Minibinder variants against a PTS transporter EIIB subunit

The target is the PTS transporter subunit EIIB from Pseudostreptobacillus hongkongensis.

Target sequence: MAMFMSDEARALLIYEGIGKKENVDSLENCSTRIRVGVNNLDIINRNLLLEAGAKDIVIVGEDGVQIVMGNKTVPVMEELKKIMK

Starting binder, 79 residues: NEEEENLSPEEREEMERRINMIAKLAIKIFKETGNEDVLDIAVIYRYLKKHPKGFKEVEEEAKAEEERIRAEELAKLAQ

A model of the two together, with the target as the first chain:
Amino acid sequence: MAMFMSDEARALLIYEGIGKKENVDSLENCSTRIRVGVNNLDIINRNLLLEAGAKDIVIVGEDGVQIVMGNKTVPVMEELKKIMK
Amino acid sequence: NEEEENLSPEEREEMERRINMIAKLAIKIFKETGNEDVLDIAVIYRYLKKHPKGFKEVEEEAKAEEERIRAEELAKLAQ
Repeated sequence: MAMFMSDEARALLIYEGIGKKENVDSLENCSTRIRVGVNNLDIINRNLLLEAGAKDIVIVGEDGVQIVMGNKTVPVMEELKKIMK
Repeated sequence: NEEEENLSPEEREEMERRINMIAKLAIKIFKETGNEDVLDIAVIYRYLKKHPKGFKEVEEEAKAEEERIRAEELAKLAQ
């Protein structure tokens, strides 16, 4: 069940959920997923990512987090880039 | 806590409007000042879920203050 949060609100919850900029080594996306390279997987907050509208969270290797966002991916990623830079 | 999830549709819509406004403001302040502390909105989000009327009380107080100021202005004009 999706809440009608703005892209700004979703991005801020994701920002906290991935450990803020100090935990993020890389940030990119495809059309349906935000792909995050992290320093420390242990501080990823799955519940915050789900609150932000993630459909699923996929751990890849030792340092990769994929946040499945579907059609919200691109607009949320645009907002996330603003606070990461 | 399930009690936090029992908002009426109207309460949930208002909570969403408020968190959306706060998020826009936080990003604007961060871009203007570099203050990263304003980006921590998860605490505010959890507060709004537990206390859906929290901002409503602030709105009621603002209305009362506006009415008080208006009455004071009218009293000054009457002297």

Every structure and every ranking described here was computed, not measured in a laboratory.

The first variant was I27T/L39M. In the parent, Ile27 on the binder's first helix packed against the target's Glu8, Leu12 and Ile83, and Leu39, in the loop before helix 2, lay against the target's Leu12, Tyr15 and Ile83. The variant ranked far lower, and the parent was kept. The model could not place it with confidence, so it offers no new contacts to read. Threonine is smaller and more polar than isoleucine, which probably suits a greasy patch less well, but the two mutations were not separated.

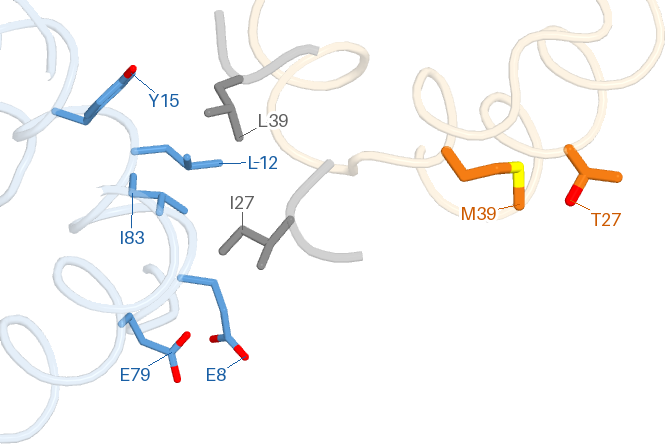
Close-up of I27T/L39M laid onto the parent's pose, with the old side chains gray, the new ones orange and the target's Glu8, Leu12, Tyr15, Glu79 and Ile83 blue. Only one of the repeated predictions is pictured each time, with dashes for its possible hydrogen bonds; some don't hold up in repeat predictions, and the text doesn't count them.

R46P came next. Arg46 sits on the binder's helix 2 and had no lasting contact with the target. The variant was inferior by the score, and the parent stayed in place. Its pose was also uncertain. With no contact to lose, the likelier cause lies inside the binder: proline tends to disrupt a helix when placed within one.

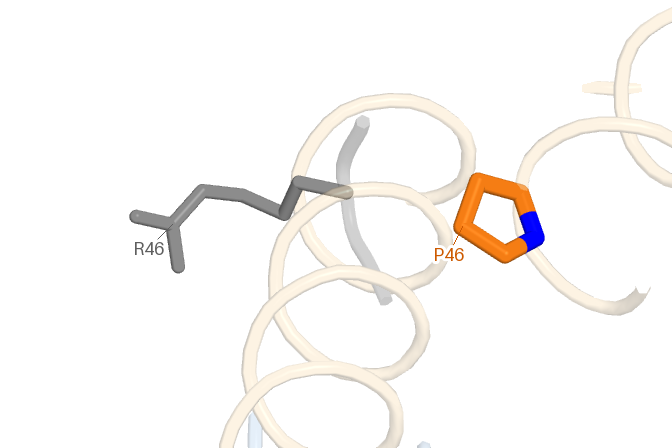
Close-up of R46P laid onto the parent's pose, with no target residue near enough to be drawn.

The third variant, R12I/I41V, touched both long helices. Arg12 on helix 1 made no steady contact. Ile41 on helix 2 packed against the target's Leu12, while its backbone hydrogen-bonded to the target's Glu16. The pair ranked far lower and was dropped. No trustworthy pose came out of it. Valine is a slightly smaller greasy residue and may have filled the space by Leu12 less fully, though the loss of Arg12's charge could matter as much.

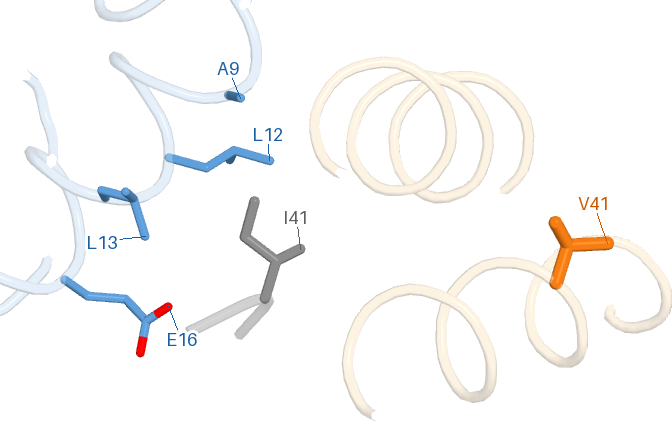
Close-up of I41V, from the variant R12I/I41V, laid onto the parent's pose near the target's Ala9, Leu12, Leu13 and Glu16.

K24M changed a single helix 1 residue. Lys24 was only just within reach of the target's Glu8. By the score the variant was far inferior, so lysine was retained. The predicted pose was too uncertain to show what Met24 did. One plausible reason is charge: methionine is about as long as lysine but cannot offer a positive group to a nearby glutamate.

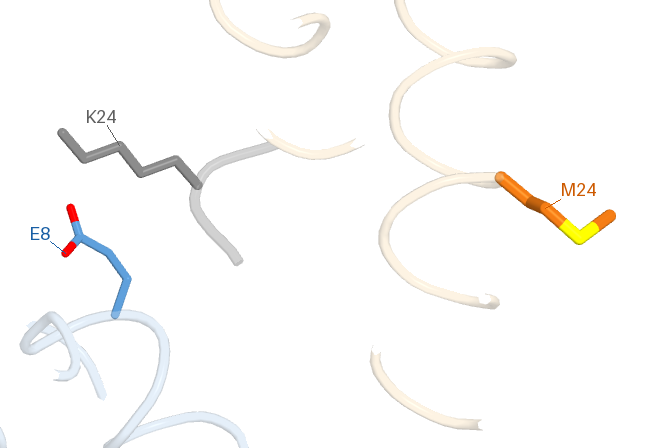
Close-up of K24M laid onto the parent's pose, with the target's Glu8.

K49Y was tried on helix 2, where Lys49 formed a salt bridge with the target's Glu51. This variant too ranked far lower, leaving the parent unchanged. Tyr49 could not be placed reliably. Tyrosine is neutral at ordinary pH and cannot replace a salt bridge, which may account for at least part of the drop.

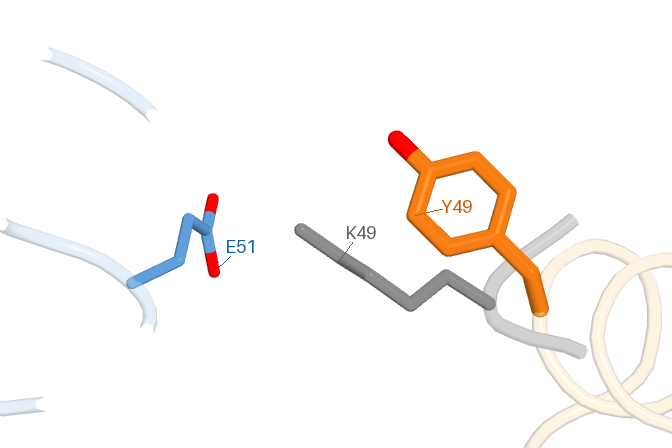
Close-up of K49Y laid onto the parent's pose, with the target's Glu51.

D40Q/V43A followed. Asp40, in the loop before helix 2, formed a salt bridge with the target's Lys20 but also sat close to the target's Glu16, another negative charge. Val43, on helix 2, had no steady contact. The variant ranked far higher and became the new parent. Gln40 packed against both Glu16 and Lys20 and hydrogen-bonded to Lys20, while Ala43 still touched nothing steadily. A neutral side chain probably eases the repulsion from Glu16 while keeping a polar link to Lys20. What V43A contributed is unknown.

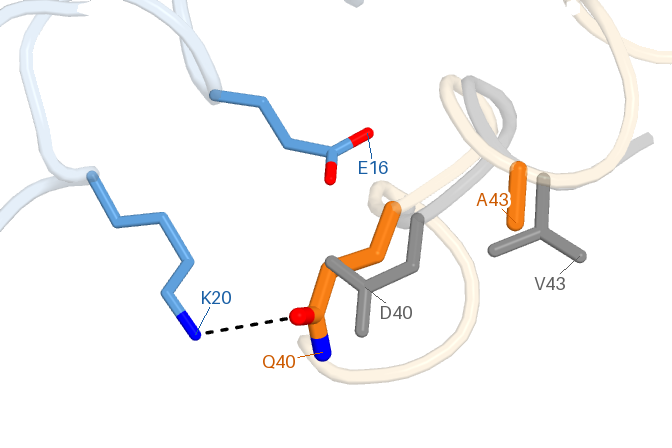
Close-up of D40Q/V43A, with the target's Glu16 and Lys20.

On this new parent, I19F/K63E was tested. Ile19 on helix 1 lightly brushed the target's Ala9, and Lys63 on helix 3 had no steady contact. The variant was far inferior by the score and was not carried forward. The binder settled in a different pose, in which Phe19 just grazed the target's Phe4 and Glu63 remained without steady contact. The larger aromatic ring may not have fitted the old arrangement, but K63E could also have played a part.

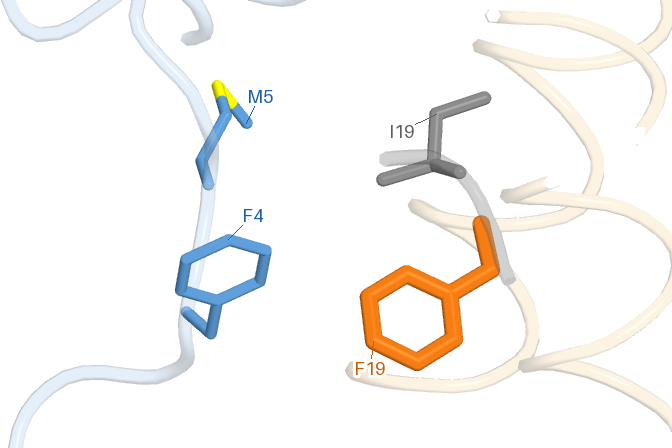
Close-up of I19F, from the variant I19F/K63E, with the target's Phe4 and Met5.

Q40A/Y45K altered two contact residues together. Gln40 held the target's Glu16 and Lys20 as described above, and Tyr45 on helix 2 packed against the target's Met5, Leu13 and Glu51. It ranked far lower, so both original residues stayed. The model gave no dependable pose. Alanine's side chain cannot hydrogen-bond to Lys20, and lysine lacks the aromatic ring that lay against Met5 and Leu13; either loss, or both, could be responsible.

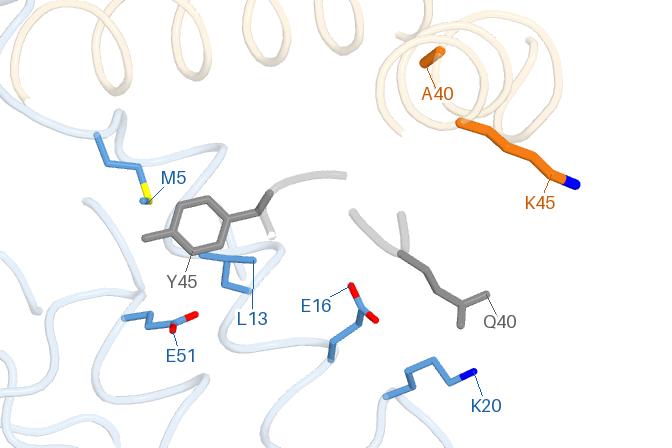
Close-up of Q40A/Y45K laid onto the parent's pose, with the target's Met5, Leu13, Glu16, Lys20 and Glu51.

The next variant was N20Q/A42R. Asn20 on helix 1 packed against the target's Met5 and Ser6, and its side chain hydrogen-bonded to the backbone of Phe4 and Ser6 and to Ser6's own side chain. Ala42 on helix 2 packed against the target's Leu48, with its backbone hydrogen-bonded to Glu16. By the score this variant was far inferior, and neither mutation was kept. The new contacts could not be read with any confidence. Arginine is much bulkier than alanine and would probably crowd the spot beside Leu48, while glutamine's extra length may not match asparagine's network; the trial does not separate the two.

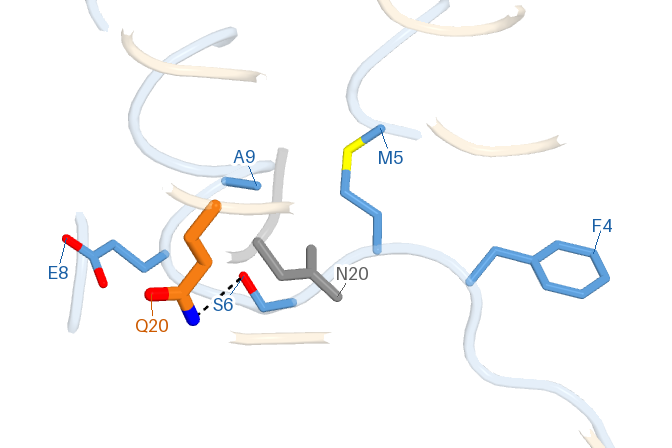
Close-up of N20Q, from the variant N20Q/A42R, with the target's Phe4, Met5, Ser6, Glu8 and Ala9.

E16N was a single mutation on helix 1. The binder's Glu16 packed against the target's Phe4, and its side chain hydrogen-bonded to that residue's backbone. The variant was superior by the score and replaced the parent. Asn16 hydrogen-bonded to the backbone of Met3 instead and packed against both Met3 and Phe4. Elsewhere, the binder's Lys24 now formed a salt bridge with the target's Glu8. A shorter, neutral amide seems to suit this stretch of backbone, and the new salt bridge may have helped as well.

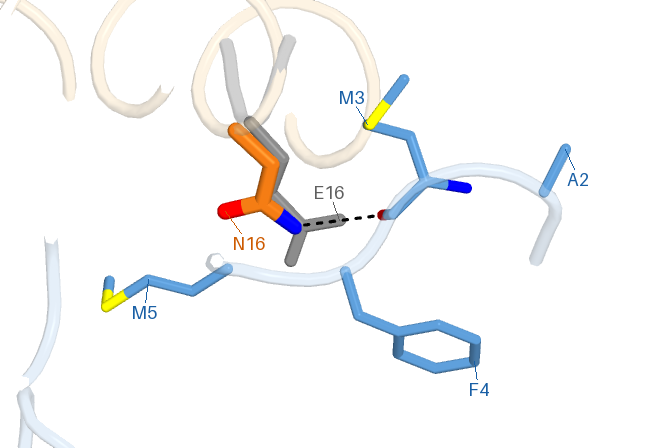
Close-up of E16N, with the target's Ala2, Met3, Phe4 and Met5.

R46P was then repeated on the updated parent, where Arg46 again had no steady contact with the target. It ranked far lower, and arginine was kept. Pro46 made no steady contact either, but the whole pose shifted. That is in keeping with proline disturbing helix 2, which carries several contact residues.

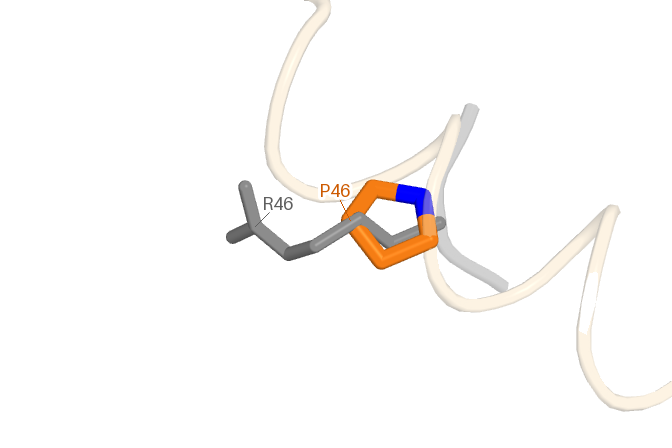
Close-up of R46P in the updated parent, with no target residue near enough to be drawn.

H51T changed a loop residue beyond helix 2. His51 had no steady contact with the target. The variant was far inferior by the score, so histidine remained. Thr51 touched nothing steadily, yet the binder took up a different pose. The contacts do not explain why.

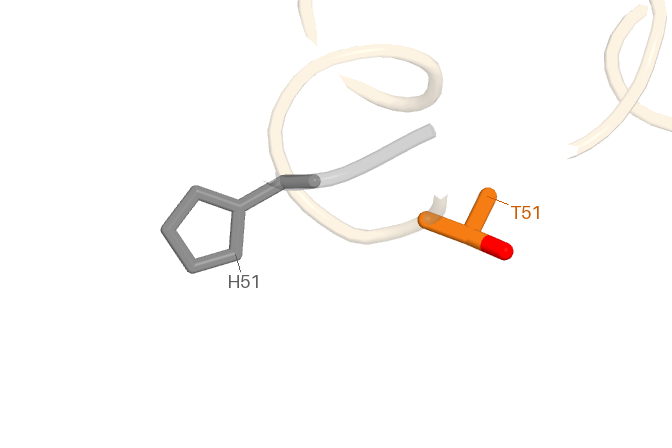
Close-up of H51T, with the old binder laid onto the new pose and no target residue near enough to be drawn.

A42H returned to helix 2, where Ala42 lay against the target's Leu48 with its backbone hydrogen-bonded to Glu16. The variant ranked lower, and alanine was kept. His42 preserved both of those contacts, and Ile19 gained packing against the target's Ala9, but the salt bridge from Lys24 to Glu8 disappeared. A larger, more polar side chain is probably a poorer neighbor for Leu48.

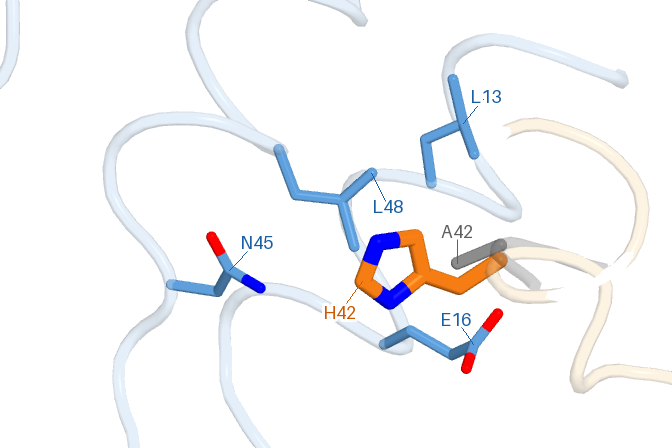
Close-up of A42H, with the target's Leu13, Glu16, Asn45 and Leu48.

I19F/H51T combined two mutations met earlier. Ile19 lightly touched the target's Ala9, and His51 touched nothing steadily. Their combination was inferior by the score, and the parent stood. Phe19 now packed against the target's Met5, Ala9 and Leu13, while Thr51 stayed out of contact. In exchange, Ala23 lost its packing against Glu8, Lys24 its salt bridge to Glu8, and Ile41 its packing against Leu13. The bulky ring may have gained its own contacts at its neighbors' expense, though H51T clouds the picture.

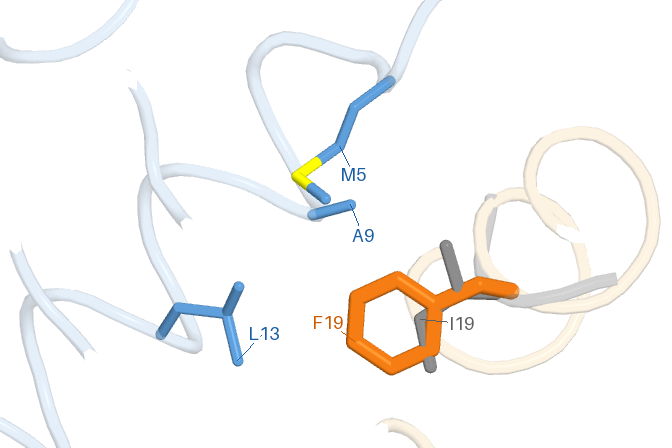
Close-up of I19F, from the variant I19F/H51T, with the target's Met5, Ala9 and Leu13.

K49A removed most of the side chain of Lys49, which packed against the target's Glu51 and formed a salt bridge with it. The variant ranked far lower and was set aside. Ala49 had no steady contact, and the binder adopted a different pose. Losing the positive charge opposite Glu51 is a likely contributor.

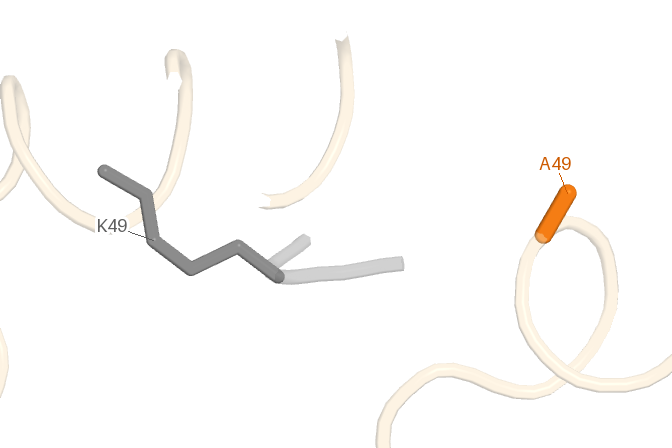
Close-up of K49A, with the old binder laid onto the new pose and no target residue near enough to be drawn.

I19F/R46P paired the phenylalanine beside Ala9 with the proline in helix 2. Ile19 made only light contact with Ala9, and Arg46 made none that lasted. The pair was far inferior by the score and was not adopted. No firm pose emerged. Proline's effect on the helix is a reasonable suspect, but I19F cannot be excluded.

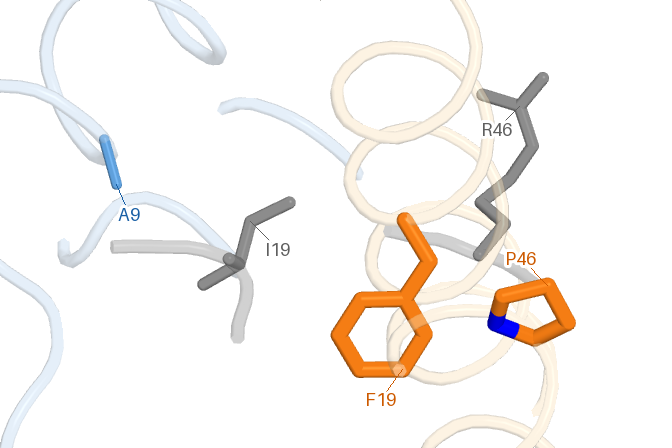
Close-up of I19F/R46P laid onto the parent's pose, with the target's Ala9.

The last variant was R46P/E65F. Neither Arg46 on helix 2 nor Glu65 on helix 3 had steady contact with the target. It ranked far lower, and the parent was retained. Both new residues also stayed clear of the target. Ile19 gained packing against Met5 and Ala9, while Lys24 lost its salt bridge to Glu8, and Ile41 and Tyr45 lost their packing against Leu13. Proline may again have disturbed helix 2, though E65F could have contributed.

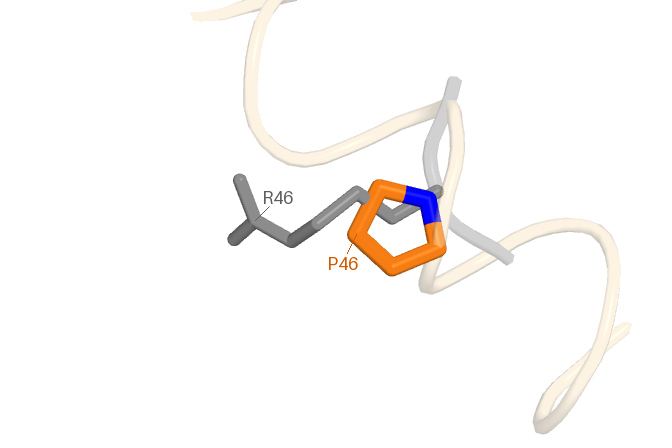
Close-up of R46P, from the variant R46P/E65F, with no target residue near enough to be drawn.

The best design overall was therefore the one carrying D40Q, V43A and E16N, which ranked far higher than the starting binder.

Final binder: NEEEENLSPEEREEMNRRINMIAKLAIKIFKETGNEDVLQIAAIYRYLKKHPKGFKEVEEEAKAEEERIRAEELAKLAQ

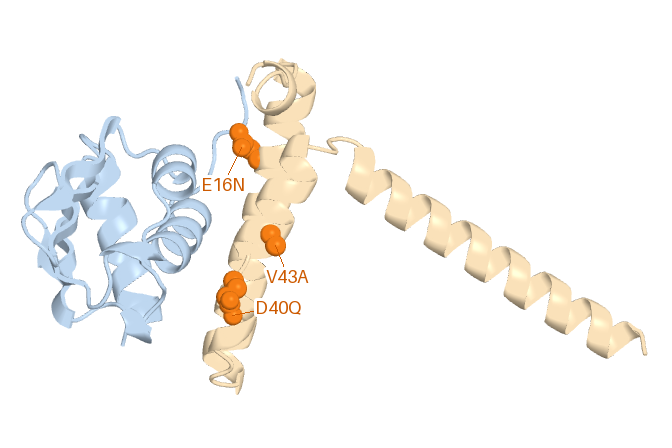
The whole final complex, with the target pale blue, the binder pale orange and the side chains that differ from the start shown as orange spheres.

For this target, the predictions favor a binder whose helix 1 presents short amides to the target's N-terminal strand of residues Met3 to Ser6. Asn16 did better than glutamate there, and Asn20 makes a hydrogen-bond network worth keeping, although its one replacement, glutamine, was tried only alongside A42R. Position 40 favors a neutral, polar glutamine between Glu16 and Lys20. Aspartate was part of a lower-ranked parent, and alanine was tested only together with Y45K.

Positive charge is favored where the target is acidic: Lys24 near Glu8 and Lys49 opposite Glu51. Each lysine ranked far above every single replacement tried. Ile27, Leu39 and Ile41 form the greasy center against Leu12 and its neighbors, and Tyr45 adds an aromatic ring by Met5 and Leu13. Changes to these four ranked far lower, but always in pairs, so their separate weights are unknown. Position 42 favors a small residue beside Leu48: histidine alone ranked lower, and arginine did so in company.

The predictions advise against proline at position 46, which ranked lower both alone and in pairs. Phenylalanine at position 19 also ranked lower each time, though never on its own. His51 is best left alone even though it does not touch the target, for reasons the contacts do not reveal.